# Variants of a minibinder against ribosomal protein uL23

The target was bacterial uL23, a protein of the large ribosomal subunit. Its binding site combined a short strand and adjoining loops near the N terminus, several helical residues, and a stretch near the C terminus.

Target sequence: MRLTNVIEKPIITEKGVHMTGMDRYVFKVSKAASKGAIANAVNDMFGVDVLDVRTMIIPGKKRRIRGAKGFMKTQGWKKAIVRVKSGQKIDMFSSLIGGEGKK

Starting binder, 81 residues: HEEYRRLRRYANFGGGIRAYLYEEEDGYIVVAVYSEKLRRTYYERVPPERKGESLAAYLQRLLDVYWELKLRMLEDVRRAQ

In silico complex, binder last:
Amino acid sequence: MRLTNVIEKPIITEKGVHMTGMDRYVFKVSKAASKGAIANAVNDMFGVDVLDVRTMIIPGKKRRIRGAKGFMKTQGWKKAIVRVKSGQKIDMFSSLIGGEGKK
Amino acid sequence: HEEYRRLRRYANFGGGIRAYLYEEEDGYIVVAVYSEKLRRTYYERVPPERKGESLAAYLQRLLDVYWELKLRMLEDVRRAQ
């Protein structure tokens, strides 16, 4: 299975829930994924033209390890913000986010 | 059985893939993915929104289920070739 090699899953943000006409989408991506690989994966997966990709590392949380000395930091993850061409839309659960009116 | 197939919301993802979201009487949401290529529906029930849960967290749980069903379907399509 290679579909999650680059894009692990889409992320719904609190801001994104309330915005209409969004051209930006958030994904959890492989830490090894380059911006180019992310753009290609989104393009292939959703049939959209990617204009811009921003990435950042979201640090993990400290967790006390039960039955063990001390604690460990949970592994962080890589966040990607993908902007698509005007007029295009990634139509996942957009009706749930309020991006499309359903009767 | 059929009464909950398309109760509230759906999304069409193109390429012969359709996703449906419908609410059952107990408040659970059924997330369903249909593949025209396989003529097969994959579905899962998602617990209702929890007290204190943000809308984004609730929608994320629904999206996670959809994503997993879609990946399962795509793997089945790949193996059928």

Each variant was compared with the reference, meaning the best design up to that point, and its mutations were carried forward only if it ranked higher. All structures and effects described here were computed predictions, and none was tested experimentally. Mutated positions always refer to the binder.

1. Y to R at position 10, together with L to E at position 59, was likely a setback. In the starting design, Y10 on the first strand only grazed target S95, while L59 on the helix lay against target I12, L96 and I97. The variant could not be placed on the target with confidence. Burying a charged glutamate among three hydrophobic side chains was a plausible cause, although the two mutations were not separated.

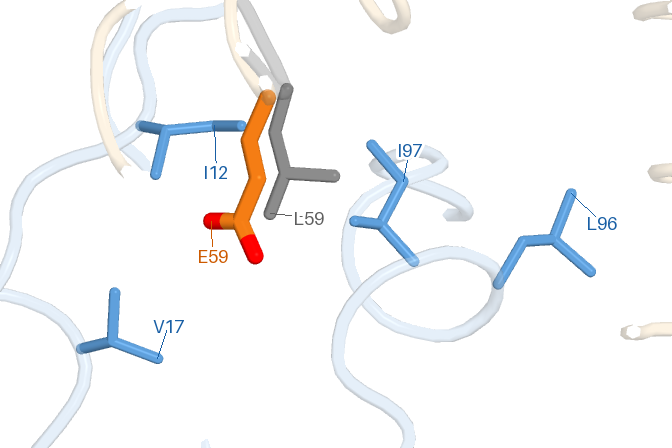
L to E at position 59 beside target I12, V17, L96 and I97, with the old side chain in gray, the new one in orange and target residues in blue. Dashes in these pictures mark polar contacts in a single prediction; some don't hold up in repeat predictions, and the text doesn't count them.

2. What N to D at position 12 and Q to V at position 60 did to predicted binding was weaken it. Binder N12, on the first strand, had made only marginal contact with target D91, whereas Q60 on the helix had hydrogen-bonded to the backbone of target P10 and I12. No reliable complex emerged. A valine side chain cannot make those bonds, and aspartate may have been repelled by target D91, so either change could have contributed.

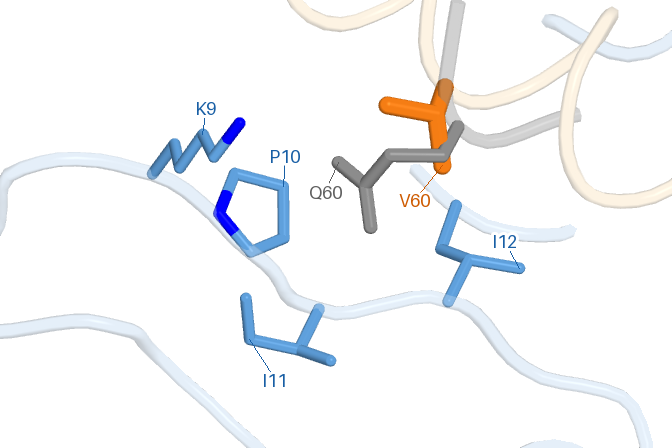
Q to V at position 60, with target K9, P10, I11 and I12.

3. According to the prediction, L to E at position 55 and L to D at position 59 made the binder worse at holding the target. These leucines, one helical turn apart, had covered a hydrophobic patch, with L55 on target V17 and L59 on target I12, L96 and I97. The variant's binding position was uncertain. Carboxylates are costly to remove from water, and this patch probably offered little in return.

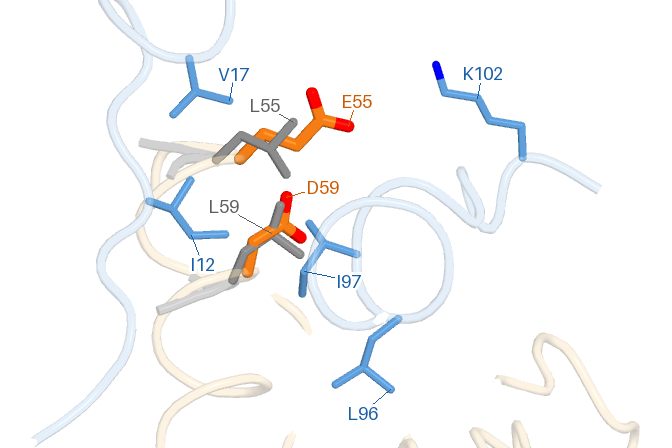
L to D at position 59 and L to E at position 55, with target I12, V17, L96, I97 and K102.

4. R to V at position 9, paired with W to Q at position 67, was likely a step backward. Binder R9, on the first strand, had just brushed target S95. W67 on the helix had rested against target I7, K9, P10, M45 and F46 and hydrogen-bonded to the backbone of target E8. The variant had no dependable placement. Glutamine can donate a hydrogen bond but lacks the broad face of an indole ring, which made the loss of tryptophan the likelier cause.

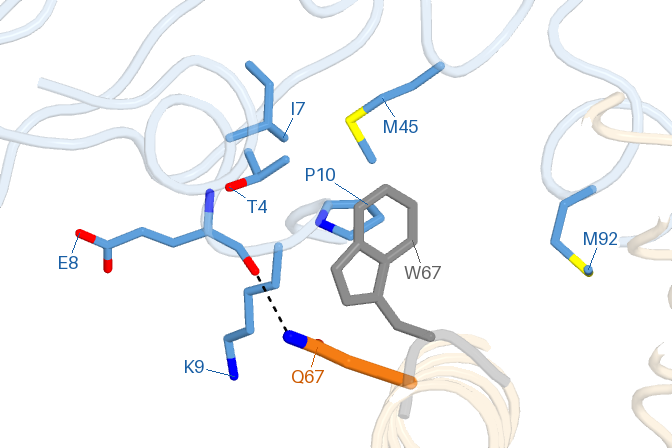
W to Q at position 67, with target T4, I7, E8, K9, P10, M45 and M92.

5. The computed effect of F to L at position 13 and A to L at position 19 was to strengthen binding, and this variant became the reference. On the first strand, F13 had leaned on target M92, while L13 only skimmed target D91. Position 19, on the second strand, had no stable target contact before or after. Elsewhere, binder R9 gained a hydrogen bond to the backbone of target S95. The strands may have settled differently, but contacts at the mutated positions did not explain the gain.

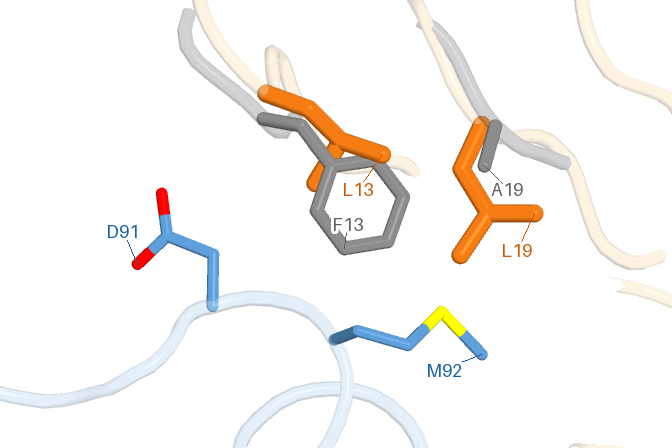
F to L at position 13 and A to L at position 19, with target D91 and M92.

6. According to the prediction, L to A at position 19 and L to V at position 71 loosened the binder's hold. Neither residue at position 19 consistently reached the target, and on the helix V71 touched target T4 as L71 had. The contacts therefore gave no clear explanation. Valine is shorter than leucine and less suited to a helix, which may have mattered.

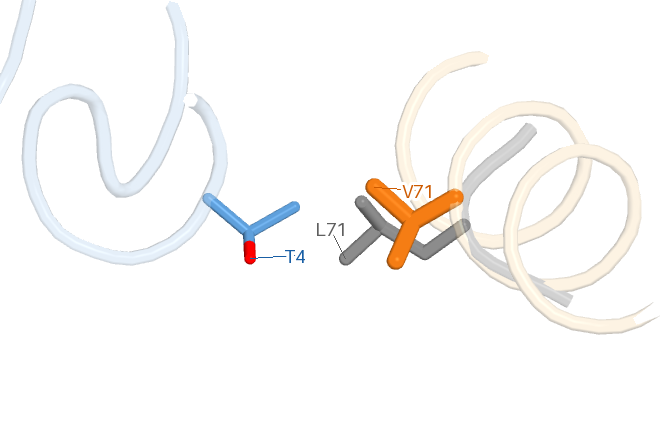
L to V at position 71, with target T4.

7. Y to F at position 58, combined with L to V at position 71, was likely a setback. Helix position 58 made no lasting target contact with either ring, and position 71 again stayed against target T4. Two losing variants now shared V71, which cast suspicion on it, though it was never tried alone. The reference kept Y58 and L71.

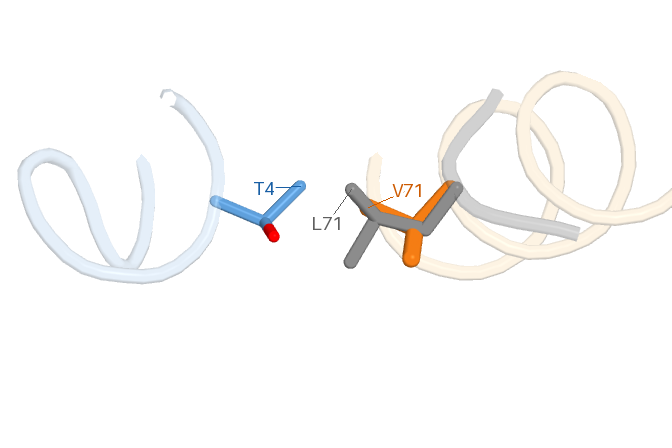
L to V at position 71, shown next to target T4.

8. What R to L at position 8 and Y to R at position 66 did to modelled binding was strengthen it greatly, and both entered the reference. On the first strand, R8 had formed a salt bridge with target E100, whereas L8 had no regular partner on the target. On the helix, Y66 had simply rested on target M92. R66 lay against target M92 and L96 and hydrogen-bonded to target S95 and the M92 backbone. Binder A11 and K70 also picked up contacts with target D91 and M92, respectively, while binder R9 lost its bond to target S95. Arginine seemed to suit this spot by combining a nonpolar stem with a hydrogen-bonding tip, but the credit belonged to the pair.

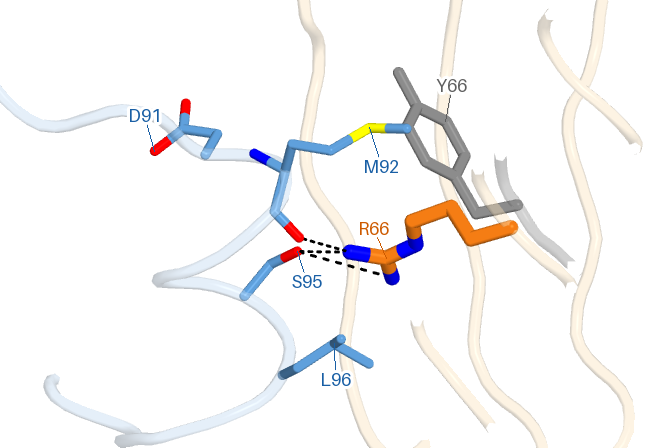
Y to R at position 66, with target D91, M92, S95 and L96.

9. According to the prediction, Y to A at position 10 and A to N at position 56 made the binder far worse at holding the target. Binder Y10 had lightly touched target S95 and K102, and A56, early in the helix, had sat against target E14. No convincing bound arrangement was found. Asparagine may have crowded a close approach, or removing the tyrosine ring may have unsettled the binder's strand.

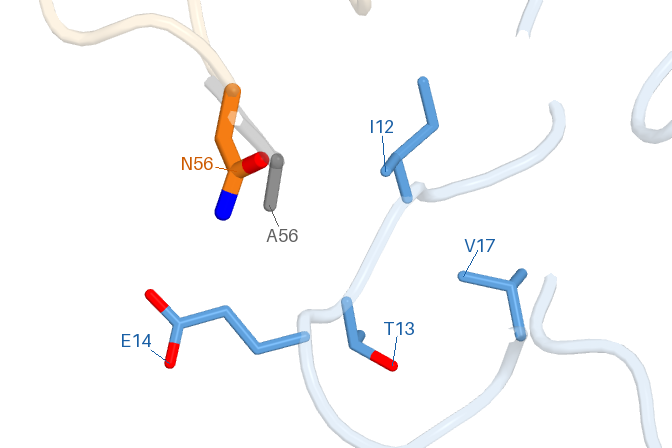
A to N at position 56, with target I12, T13, E14 and V17.

10. L to Y at position 63 with R to K at position 66 was likely a major setback. In the middle of the helix, L63 had nestled among target P10, I12, M92, F93 and L96, while R66 had bonded to target M92 and S95. The variant could not be docked reliably. Tyrosine was probably too bulky and polar for the leucine's pocket, and lysine, despite keeping the charge, may not have reproduced arginine's spread of hydrogen bonds.

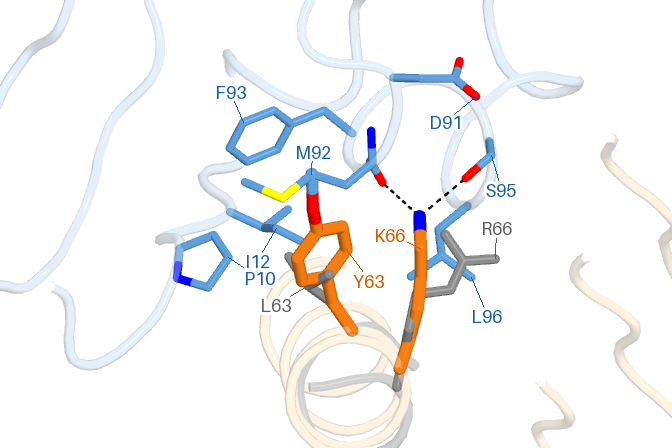
L to Y at position 63 and R to K at position 66, with target P10, I12, D91, M92, F93, S95 and L96.

11. The expected effect of A to I at position 56 and R to F at position 66 was to weaken binding sharply. I56 reached target I12 and V17 as well as E14, which alanine had already touched. F66 stayed against target M92 but lacked arginine's hydrogen bonds and its contact with target L96. Binder A11 and L13 also lost target D91, and binder L19 lost a contact it had by then made with target M92. Added nonpolar bulk apparently failed to offset these losses, and may itself have displaced the binder.

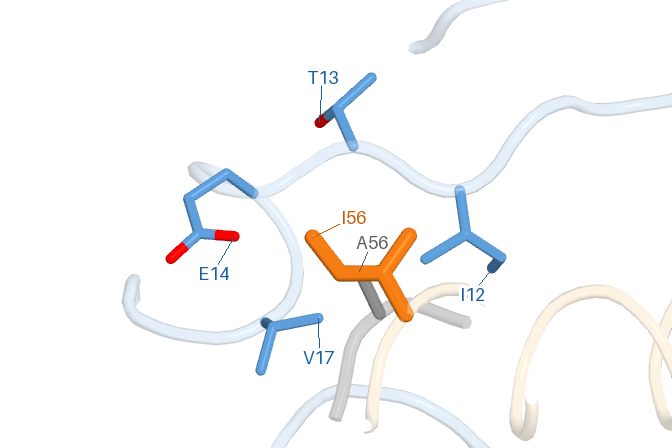
A to I at position 56, with target I12, T13, E14 and V17.

12. According to the prediction, L to A at position 19 and L to V at position 59 made the binder better at holding the target, and both were carried forward. A19 gave up the contact with target M92. In the outgoing reference, L59 had touched target I12 and V17, while V59 also reached target L96 and I97. Along the binder's first strand, R9 met target I97, Y10 formed a backbone hydrogen bond to target S95, and A11 moved from target D91 to S94. Binder L62 lost its contact with target L96, and binder R66 its bond to target S95. The smaller side chains may have let the target's C-terminal loop settle closer to the strand.

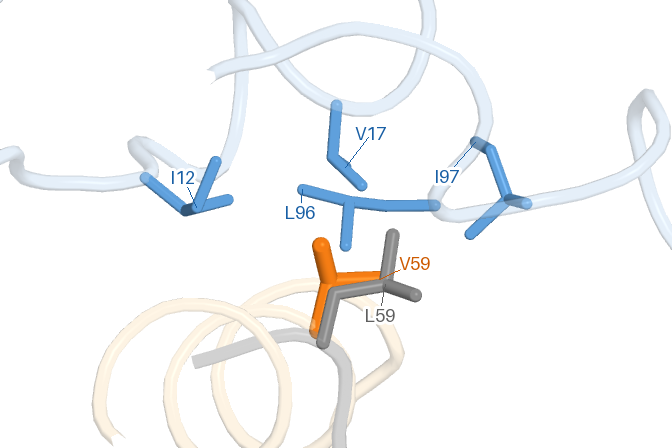
L to V at position 59, with target I12, V17, L96 and I97.

13. L to I at position 13 with W to K at position 67 was likely a large step backward. Binder L13 had contacted target D91 and M92. W67 had spanned target I7 through P10, M45, F46 and M92, retaining its bond to the target E8 backbone. No trustworthy complex was obtained. A flexible, charged lysine seemed a poor substitute for that ring, consistent with the earlier glutamine variant, although isoleucine could have contributed.

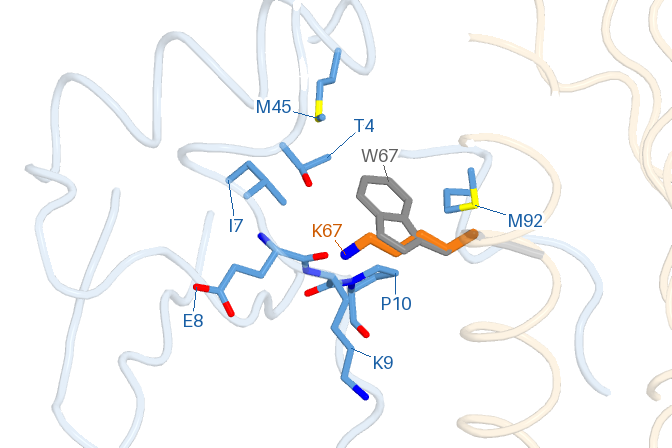
W to K at position 67, with the variant laid onto the reference's pose beside target T4, I7, E8, K9, P10, M45 and M92.

14. What R to L at position 9 and E to I at position 75 did to predicted binding was weaken it severely. By this stage, binder R9 ran along target S95, I97 and G98 and hydrogen-bonded to the I97 backbone. E75, late in the helix, had no persistent target contact. The variant's placement was unresolved. Leucine's inability to make the side-chain bond offered the more direct explanation, but an effect of I75 on the binder itself remained possible.

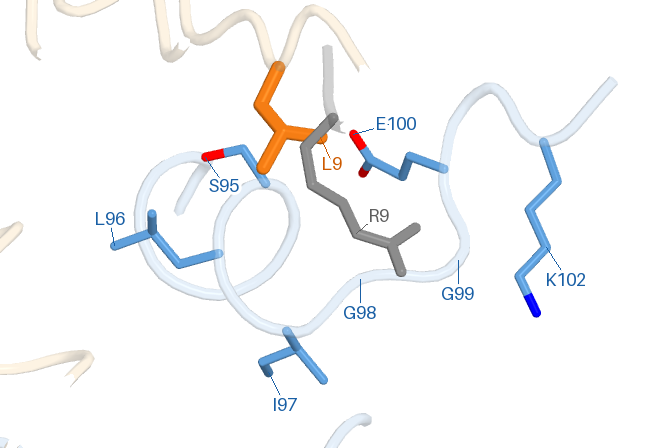
R to L at position 9, with target S95 through E100 and K102.

15. According to the prediction, A to L at position 56 and V to L at position 59 left the binder with a poorer grip. A56 had touched target E14 and V17, whereas L56 touched target I12, T13 and E14. L59 kept target I12 but lost V17, L96 and I97. The three strand contacts gained in variant 12 disappeared, although binder R66 recovered its bond to target S95. This near reversal supported the idea that extra bulk here kept the target's loop from settling against the binder.

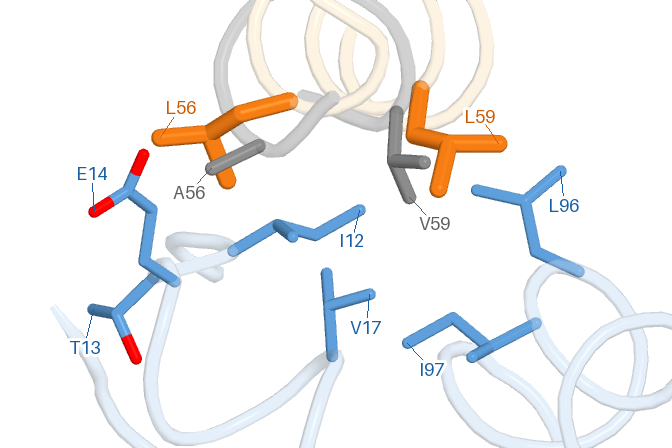
A to L at position 56 and V to L at position 59, with target I12, T13, E14, V17, L96 and I97.

16. S to R at position 54 with L to Y at position 63 was likely a severe setback. S54, in the loop before the binder's helix, had hydrogen-bonded to target E14, and L63 had filled the pocket lined by target P10, I12, M92, F93 and L96. The variant found no well-defined position. Arginine could in principle pair with glutamate but may have been too long here. Tyrosine at position 63 had now appeared in two heavy losses, suggesting a poor fit without isolating it.

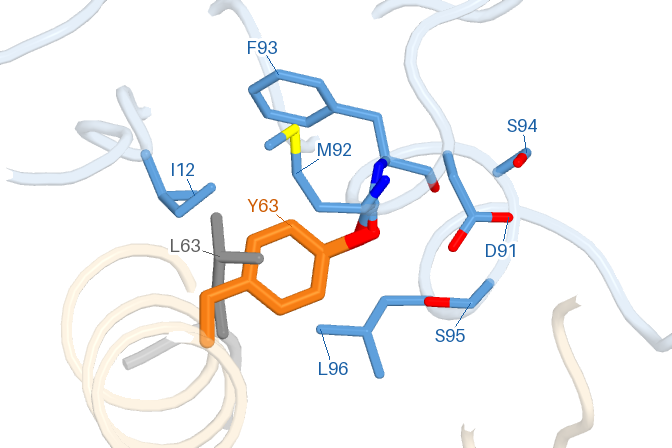
L to Y at position 63, with target I12 and D91 through L96.

The best design overall was variant 12, which ranked far above the start and had a confidently predicted interface. It carried R to L at position 8, F to L at position 13, L to V at position 59 and Y to R at position 66. Position 19 had returned to alanine.

Final sequence: HEEYRRLLRYANLGGGIRAYLYEEEDGYIVVAVYSEKLRRTYYERVPPERKGESLAAYVQRLLDVRWELKLRMLEDVRRAQ

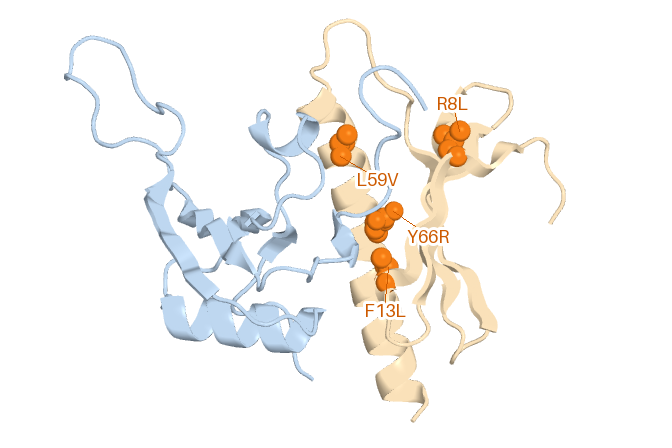
The whole final complex, with the target in pale blue, the binder in pale orange and side chains that differ from the start as orange spheres.

Against this target, the predictions favored a helix with a closely fitted hydrophobic face. That meant tryptophan at position 67 over target I7 through P10, M45 and F46, and leucine at position 63 between target P10, I12, M92, F93 and L96. Compact alanine and valine suited positions 56 and 59, with leucines at positions 21, 55 and 71 around the edges.

They also favored polar side chains able to reach the target's backbone: Q60 to target P10 and I12, R66 to target M92 and S94, and R9 to target I97. Binder S54 and D64 paired with target E14 and K9, respectively, while the first strand lay along the target's C-terminal stretch.

Because mutations came in pairs, the cautions for individual positions were inferences. The predictions argued against acidic residues at positions 55 and 59, larger side chains at 56 and 63, valine at 71, replacing the tryptophan at 67, and giving up the hydrogen-bonding side chains at 9, 60 and 66.